Client: The target is an S-protein homolog from Phaseoleae: MRIGKGAMSGIGRSVLLLLWFMLLSTCNALGPETTVTVTNSLEGGPLLFLHCKSKDNDLGVQDLRPNASFSWKFGVNFFATTLFHCSFQWERVIHKFVIYDAERDADFCTRCRWIVKHDGPCLILSERKTNCFDWKPNQ

The starting binder is a nanobody, numbered sequentially along its chain: QLQLVESGGGLVQAGGSMRLSCAASGFDDDQAFGWHRQAPGKQRELVAKISISGTKYDDSVKGRFTISRDNTKNTVYLQMNSLKVEDTAVYYCAAYDLSSRGRKDYWGQGTQVTVSS

The two are predicted to dock like this:
């Protein structure tokens, strides 16, 4: 990136350094990358409306056909406070679940694969280990 | 049956070294483990953990303590070097798991580490 051909004055150099420094300051959050994948595995094959958010990001509503998936990537911050919470709606039912909580999940997956079933979301931890959570009653 | 049994604690002089062991039967090779400690009158705190995401250390022990595991012996270790009097505590091995209600921790009974000046 070349800015200000012929910017030879001390003022011009100072502005370029400040702008360069500000650009560096805004491109810097390096942490371990985590991927979350949510797959519609609902029995009977209904459409799943998935809406996931964190403090800083709204991922928008995703229309998941049977066996379709939605994935996103993020860095887990230094304080391990990253949370994504989602709503899961099909037919006349809506459930909410914290799909990613760094304190709960970072020790168990960096590619966190969830399948959504009628009775709850299940985290696939290995070929032989799947951990299923219950939806809360009347939620 | 899941079991965690700590050993290797005792009395050591400041500046010395000690290795704690945690015999961890009934767990998979991917199991996340940690060492926690509790000094008298204080809350139990994380010292180090090892998981699929790697290792993590409390700032007070970085560079001095090392967590490791040997899956062939079903054992988790805490190597403690350059020990300080403030490292005196009961040290607990923990295994972390998920359940339908979120994270669940399993604990050993603890081993005393005493660092004398």
């Amino acid at each position: 990136m070349r800015i200000g051909k012929g910017a030879m004055s001390g003022i011009g150099r100072s502005v370029l350094l400040l702008l360069w420094f500000m650009l560096l300051s805004t491109c810097n959050a390096l942490g371990p990358e985590t991927t979350v994948t949510v797959t519609n595995s609902l029995e009977g094959g209904p459409l799943l409306f998935l809406h996931c958010k964190s403090k800083d990001n709204d991922l928008g509503v995703q229309d998941l056909r049977p066996n379709a998936s939605f994935s996103w990537k993020f860095g887990v911050n230094f304080f391990a406070t990253t949370l994504f919470h989602c709503s899961f709606q099909w037919e006349r039912v809506i459930h909410k679940f914290v799909i990613y909580d760094a304190e709960r999940d970072a020790d168990f997956c960096t590619r966190c694969r969830w399948i959504v079933k009628h009775d709850g979301p299940c985290l696939i931890l290995s070929e032989r280990k799947t951990n299923c959570f219950d939806w809360k009653p009347n939620q | 049956q899941l079991q965690l049994v700590e050993s290797g604690g005792g009395l050591v002089q400041a500046g010395g070294s000690m290795r704690l062991s945690c015999a961890a039967s009934g767990f998979d090779d991917d199991q996340a483990f940690g060492w926690h400690r509790q000094a008298p009158g204080k809350q139990r705190e994380l010292v180090a953990k090892i998981s699929i995401s790697g290792t993590k250390y409390d700032d007070s022990v970085k560079g001095r303590f090392t967590i490791s595991r040997d899956n062939t012996k079903n054992t988790v270790y805490l190597q403690m070097n350059s020990l300080k009097v403030e490292d005196t505590a009961v040290y607990y091995c923990a295994a972390y798991d998920l359940s339908s209600r979120g994270r669940k921790d399993y604990w050993g009974q603890g081993t005393q580490v005493t660092v004398s000046s």

Consultant: All the structures and binding effects we discuss are computed predictions, not measurements.

Client: The first variant changes the binder's tyrosine 96 to histidine and leucine 98 to valine, in CDR3. Both original residues rest against target Phe108, and Leu98 also meets target Arg104 and makes a backbone hydrogen bond to Asn131. Verdict?

Consultant: Strongly detrimental, by prediction. No reliable bound arrangement emerges. Smaller side chains may cover target Phe108 too poorly, though neither swap can be blamed alone.

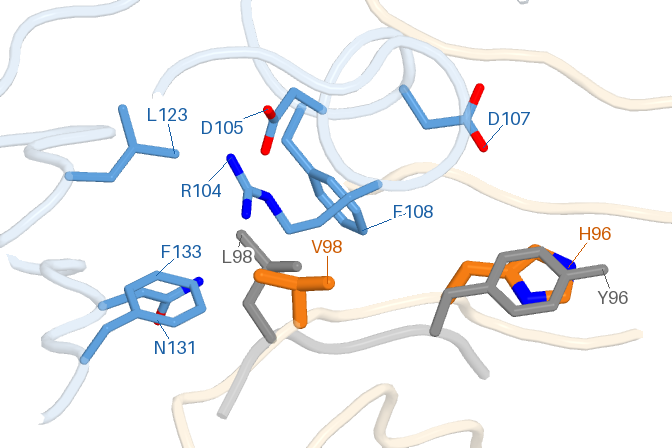
Leucine 98 to valine and tyrosine 96 to histidine, with old side chains gray, new ones orange, and target residues including Arg104, Phe108 and Asn131 blue. In every panel, a dashed line is a polar contact in that particular model; some don't hold up in repeat predictions, and the text doesn't count them.

Client: Take serine 51 to valine with serine 99 to tryptophan. Ser51, in CDR2, hydrogen-bonds to target Asp107, while Ser99, in CDR3, grazes target Asn131 and Phe133. Does this compromise binding?

Consultant: Yes, predicted binding suffers severely, and the binder cannot be placed with confidence. Valine lacks serine's hydroxyl and tryptophan may be too bulky, but their effects cannot be separated.

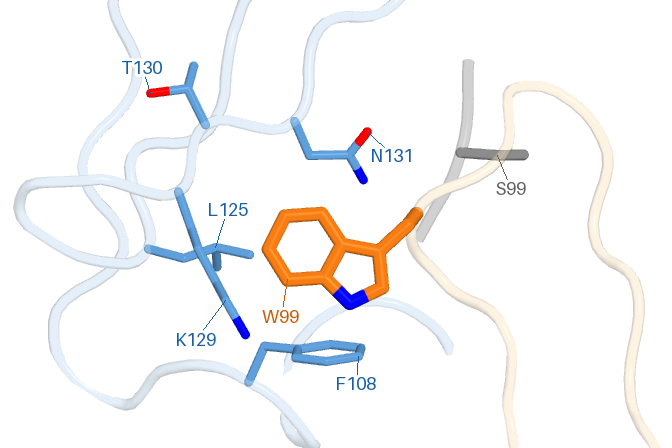
Serine 99 to tryptophan, near target Phe108, Leu125, Lys129 and Asn131.

Client: What about lysine 49 to tyrosine, tyrosine 96 to leucine and glycine 102 to serine? Lys49, in CDR2, forms a salt bridge with target Asp107, Tyr96 contacts target Phe108, and Gly102, in CDR3, brushes target Phe133. Does this variant enhance binding?

Consultant: No, it is expected to reduce binding greatly, and it yields no dependable complex. Losing the charge opposite target Asp107 is one possible cause. The starting design remains the baseline.

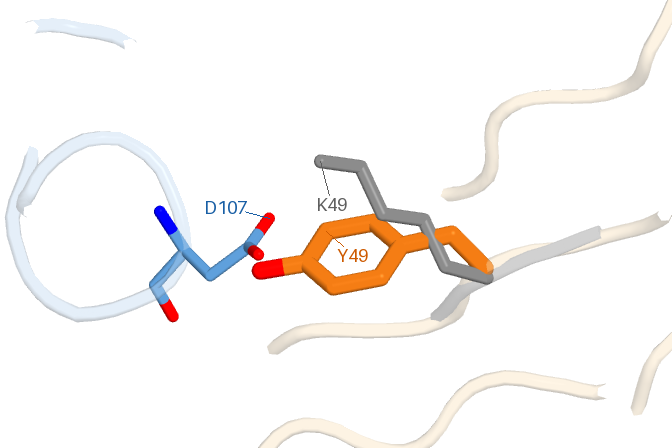
Lysine 49 to tyrosine, overlaid on the earlier design's pose beside target Asp107.

Client: Next come isoleucine 52 to valine and serine 99 to threonine. Ile52, in CDR2, lies against target Phe108 and Cys109, and Ser99 skims target Asn131 and Phe133. Should we consider this a downgrade?

Consultant: No, a predicted upgrade, and it becomes the baseline. Val52 keeps both contacts and adds target Asp107, Thr99 stays peripheral, and binder Arg103 now reaches target Phe108. The shorter valine may let CDR2 settle closer, although threonine could contribute too.

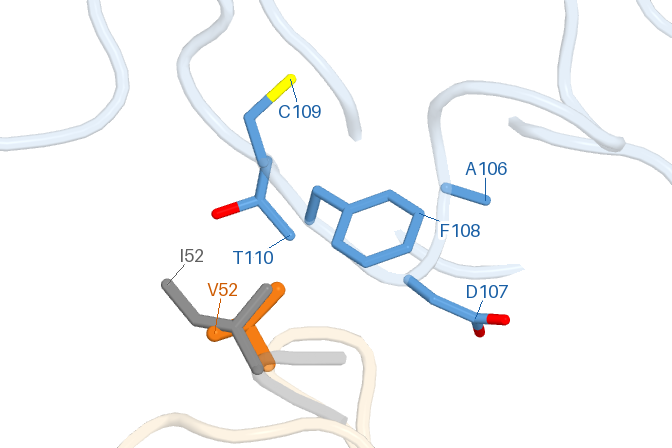
Isoleucine 52 to valine, with target Asp107, Phe108 and Cys109.

Client: Binder Asp97, in CDR3, forms a salt bridge with target Lys129. Verdict on aspartate 97 to threonine?

Consultant: Beneficial in the predictions, so the swap is carried forward. Thr97 only grazes target Phe108, the salt bridge is gone, and binder Leu98 loses its backbone hydrogen bond to target Asn131. These contacts do not explain the gain.

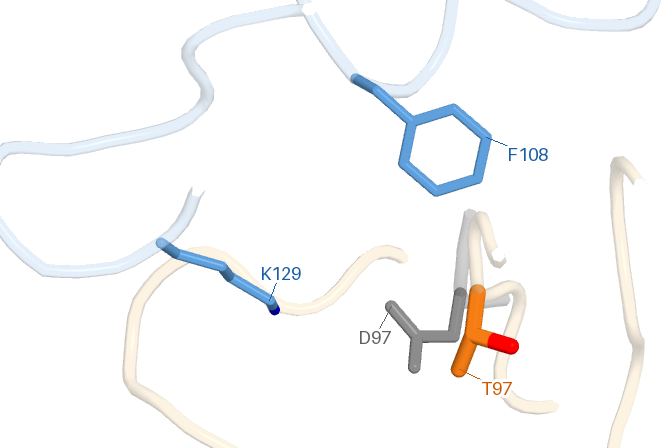
Aspartate 97 to threonine, with target Phe108 and Lys129.

Client: Now take serine 51 to isoleucine, threonine 97 to serine and leucine 98 to tyrosine. Ser51 hydrogen-bonds to target Asp107, Thr97 brushes target Phe108, and Leu98 sits against target Arg104, Phe108 and Phe133. Does this compromise binding relative to the baseline?

Consultant: No, it is a computed improvement and the new baseline. Tyr98 hydrogen-bonds to target Arg104 and Asp105 and nestles against them, as well as Phe108, Leu123, Leu125, Asn131 and Phe133. Ile51 touches target Asp107 without serine's hydrogen bond. Binder Val52 gains a backbone-to-backbone bond with that aspartate, while binder Ser53 loses its bond to target Ala106.

Tyrosine plausibly suits this spot because its ring covers a hydrophobic patch while its hydroxyl reaches polar groups, but the gain belongs to the three swaps together.

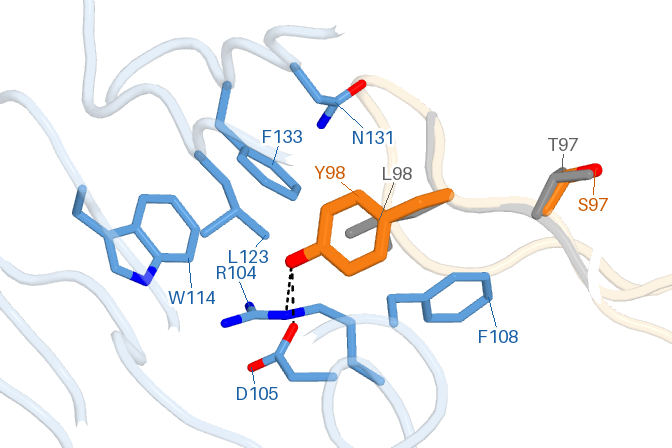
Leucine 98 to tyrosine and threonine 97 to serine, with target Arg104, Asp105, Phe108, Leu123 and Phe133.

Client: Binder Asp28, in CDR1, makes a salt bridge with target Lys129. Does aspartate 28 to glutamate enhance binding?

Consultant: No, modelled binding is essentially unaltered, so the baseline keeps Asp28. Glu28 makes only glancing contact with target Lys129, suggesting that this particular bridge contributes little.

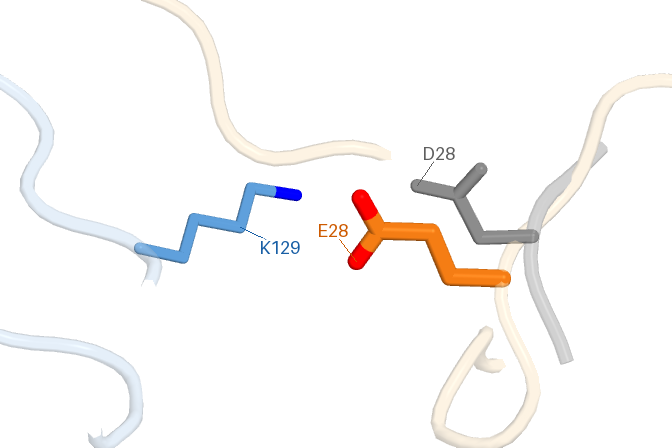
Aspartate 28 to glutamate, beside target Lys129.

Client: Consider serine 97 to tyrosine with arginine 103 to valine. Ser97 skims target Phe108. Arg103, in CDR3, forms a salt bridge with target Asp107, hydrogen-bonds to the backbone of target Glu103, and leans on target Arg104 and Phe108. Is this a downgrade?

Consultant: Yes, a large predicted downgrade. Val103 still meets target Arg104 and Phe108 but makes neither polar interaction, and Tyr97 adds no real contact. Binder Tyr96 leaves target Phe108 as binder Ala32 comes against it. Losing arginine's charge is a likely factor, though the bulk at 97 may also matter.

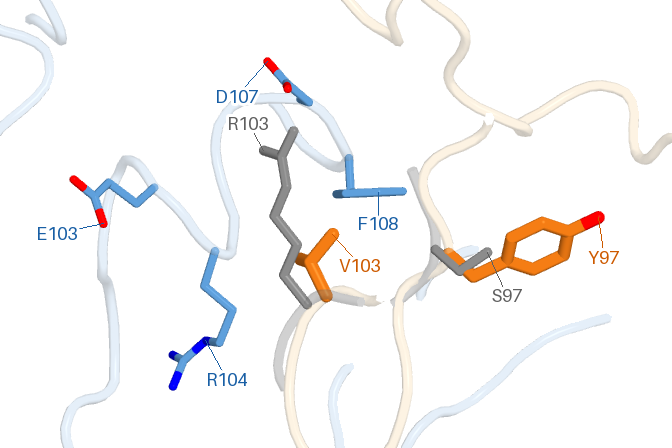
Arginine 103 to valine and serine 97 to tyrosine, with target Glu103, Arg104, Asp107 and Phe108.

Client: Binder Val52 contacts target Asp107, Phe108 and Cys109, with a backbone bond to the aspartate, and binder Thr99 now has a backbone bond to target Asn131. Verdict on valine 52 to isoleucine plus threonine 99 to serine?

Consultant: Detrimental, as modelled. Ser99 retains its bond, but Ile52 loses both the packing and the hydrogen bond with target Asp107. That hints at a better fit for valine, although these positions again change together.

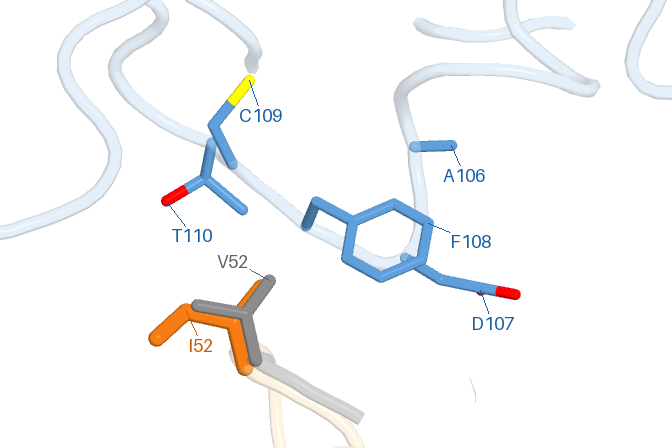
Valine 52 to isoleucine, with target Asp107, Phe108 and Cys109.

Client: Another variant combines valine 52 to isoleucine, serine 97 to threonine and tyrosine 98 to isoleucine. Val52 lies along the target's Asp107 loop, Ser97 grazes target Phe108, and Tyr98 spans the target's helix and strands. Does it compromise binding?

Consultant: Yes, predicted binding is weaker. Ile98 keeps target Arg104, Phe108, Leu125 and Phe133, but loses tyrosine's hydrogen bonds and its reach to target Asp105, Leu123 and Asn131. Ile52 retains the backbone bond this time, without packing against target Asp107, and Thr97 remains marginal. Reduced coverage at 98 is a reasonable but unisolated explanation.

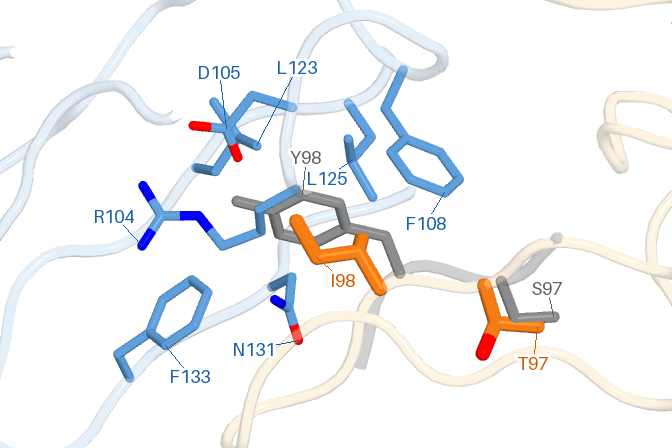
Tyrosine 98 to isoleucine and serine 97 to threonine, with target Arg104, Asp105, Phe108, Leu125 and Phe133.

Client: Binder Arg103 pairs with target Asp107 and also engages target Glu103, Arg104 and Phe108. Does arginine 103 to glutamate enhance binding?

Consultant: No, it sharply reduces expected binding. Glu103 finds no stable partner. Elsewhere in CDR3, Thr99 and Ser100 lose their backbone bonds to target Asn131. New contacts, from Ser100 to target Phe133 and from binder Arg101 to target Cys132 and Asp134, do not compensate. The acidic patch around target Asp107 probably repels a negative side chain.

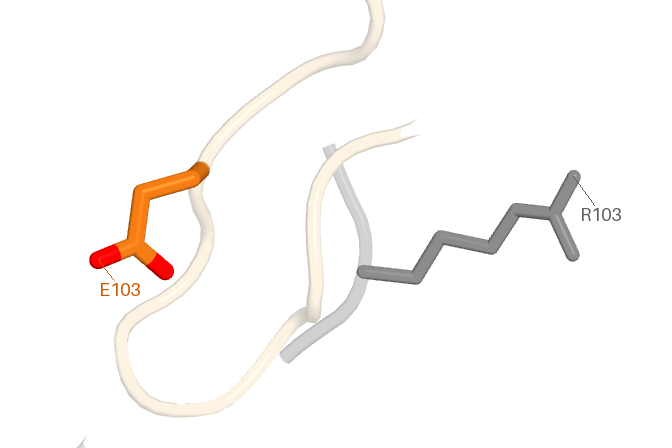
Arginine 103 to glutamate, with the old binder overlaid on the new pose and no target residue near enough to draw.

Client: Take aspartate 30 to threonine with tyrosine 98 to valine. Asp30, in CDR1, has a salt bridge to target Lys129, while Tyr98 bonds to target Arg104 and Asp105 and covers the neighboring hydrophobic patch. Should this count as a downgrade?

Consultant: Yes, the predictions show a steep one. Val98 retains only target Phe108, while Thr30 hydrogen-bonds to target Lys129 and touches Leu125. Packing also disappears between binder Lys49 and target Asp107, and between binder Arg103 and target Phe108. Valine seems too small to fill tyrosine's place, though the lost charge at 30 may contribute.

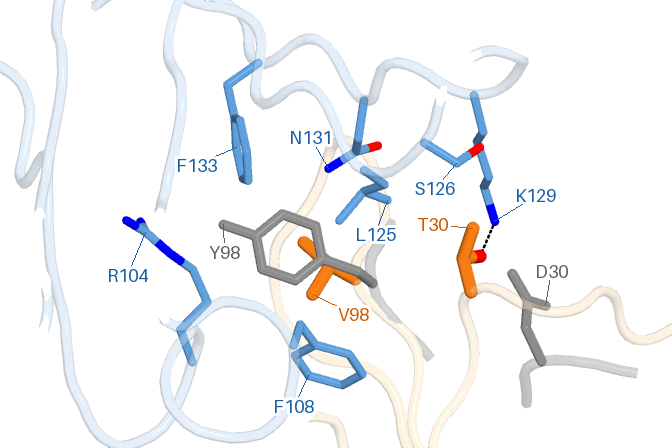
Tyrosine 98 to valine and aspartate 30 to threonine, with target Arg104, Phe108, Leu125 and Lys129.

Client: Binder Ile51 rests against target Asp107. Verdict on isoleucine 51 to serine?

Consultant: Detrimental to computed binding. Ser51 still touches that aspartate, and binder Ser53 regains its bond to the backbone of target Ala106. However, binder Val52 loses its backbone bond to target Asp107, and binder Tyr96 comes off target Phe108. This single swap supports isoleucine in its own right, perhaps because its bulk holds the neighbors in position.

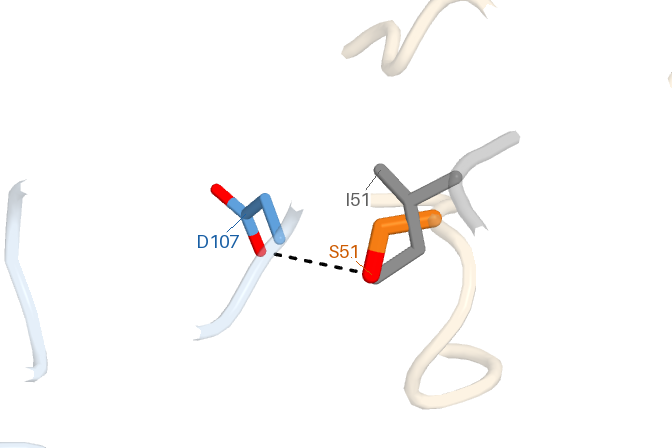
Isoleucine 51 to serine, beside target Asp107.

Client: In CDR3, Ser100 has a backbone bond to target Asn131, Arg101 brushes target Phe133, and Arg103 bonds to target Glu103 and Asp107. Do serine 100 to threonine, arginine 101 to tyrosine and arginine 103 to lysine together compromise binding?

Consultant: Yes, drastically in the predictions, which give no trustworthy placement of the binder. Lysine preserves the charge but may not reproduce the hydrogen bonding of arginine's broad, flat tip. Either accompanying swap could also be responsible.

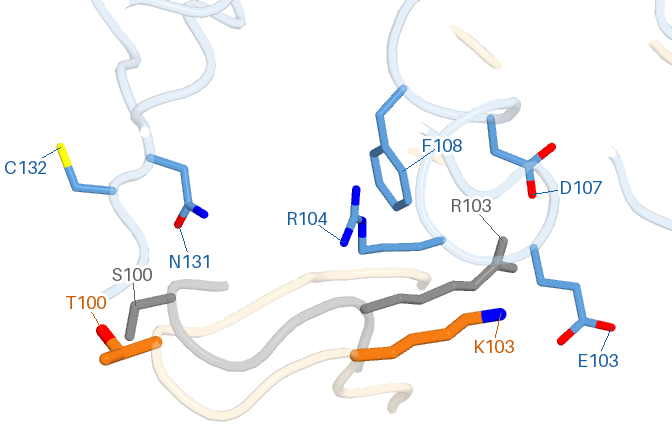
Arginine 103 to lysine and serine 100 to threonine, overlaid on the earlier design's pose near target Glu103, Asp107 and Asn131.

Client: Binder Tyr96 lies against target Phe108. Does tyrosine 96 to isoleucine enhance binding?

Consultant: No, it lowers predicted binding. Ile96 still contacts target Phe108, joined by binder Ala32, and binder Asp29 gains a salt bridge to target Arg128. Yet binder Lys49 and Arg103 lose their packing against target Asp107 and Phe108, respectively. Tyrosine may help organize those surrounding side chains.

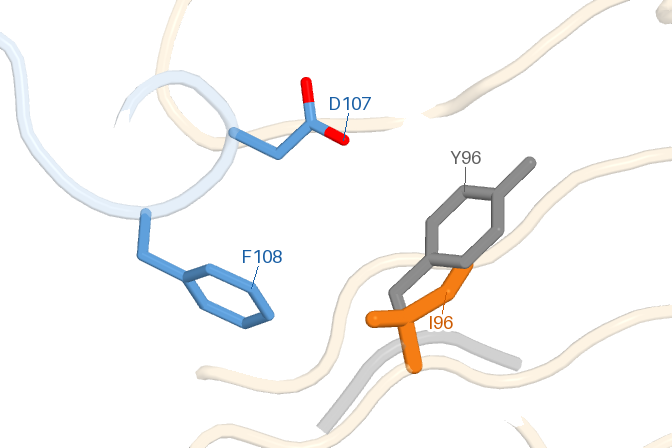
Tyrosine 96 to isoleucine, with target Asp107 and Phe108.

Client: Binder Gly102 only skims target Arg104 and Phe133. Would glycine 102 to alanine be a downgrade from the baseline?

Consultant: Yes, a major one by prediction. Ala102 grazes target Phe133, and binder Ser100 loses its backbone bond to target Asn131. Such modest changes hardly explain the drop. The loop may need a backbone shape that only glycine adopts easily.

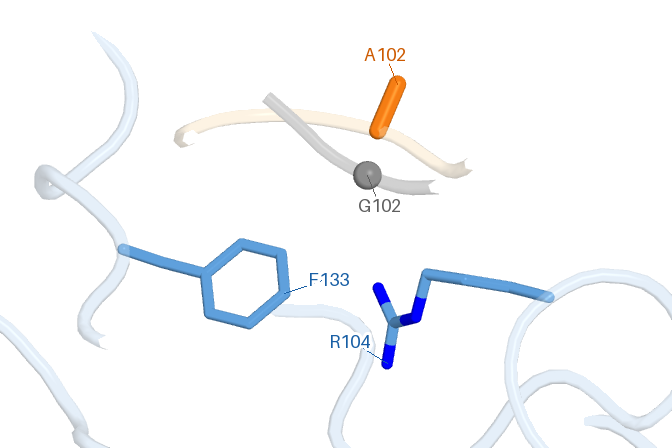
Glycine 102 to alanine, with target Arg104 and Phe133.

Client: Which design comes out best overall?

Consultant: The one carrying serine 51 to isoleucine, isoleucine 52 to valine, aspartate 97 to serine, leucine 98 to tyrosine and serine 99 to threonine. Its interface is modelled with confidence, and it is predicted to bind far better than the start.

Its sequence is: QLQLVESGGGLVQAGGSMRLSCAASGFDDDQAFGWHRQAPGKQRELVAKIIVSGTKYDDSVKGRFTISRDNTKNTVYLQMNSLKVEDTAVYYCAAYSYTSRGRKDYWGQGTQVTVSS

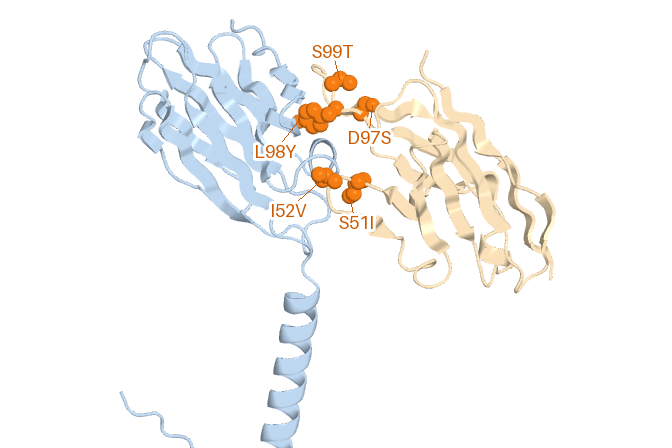
The whole final complex, with the target pale blue, the binder pale orange, and side chains that differ from the start as orange spheres.

Client: What does this target want from a binder?

Consultant: The predictions favor a grip centered on target Asp107 and Phe108. On the binder, that means positive Lys49 and Arg103 facing the aspartate, hydrophobic Ile51 and compact Val52 along its loop, and aromatic Tyr96 against the phenylalanine. Binder Tyr98 extends the grip, hydrogen-bonding to the target's helix at Arg104 and Asp105 while covering Leu123, Leu125 and Phe133 on its strands.

They also favor keeping binder Gly102 and the backbone bonds from Thr99 and Ser100 to target Asn131, with a small, neutral residue at binder position 97. Binder Asp28 and Asp30 pair with target Lys129, but salt bridges to that lysine do not reliably improve predicted binding.

The swaps to avoid most clearly are an acid at binder position 103 and even a methyl group at 102, followed by serine at 51 and isoleucine at 96. Smaller aliphatic residues at 98 and other replacements for Lys49 or Arg103 also fare poorly, though they appear only alongside other swaps.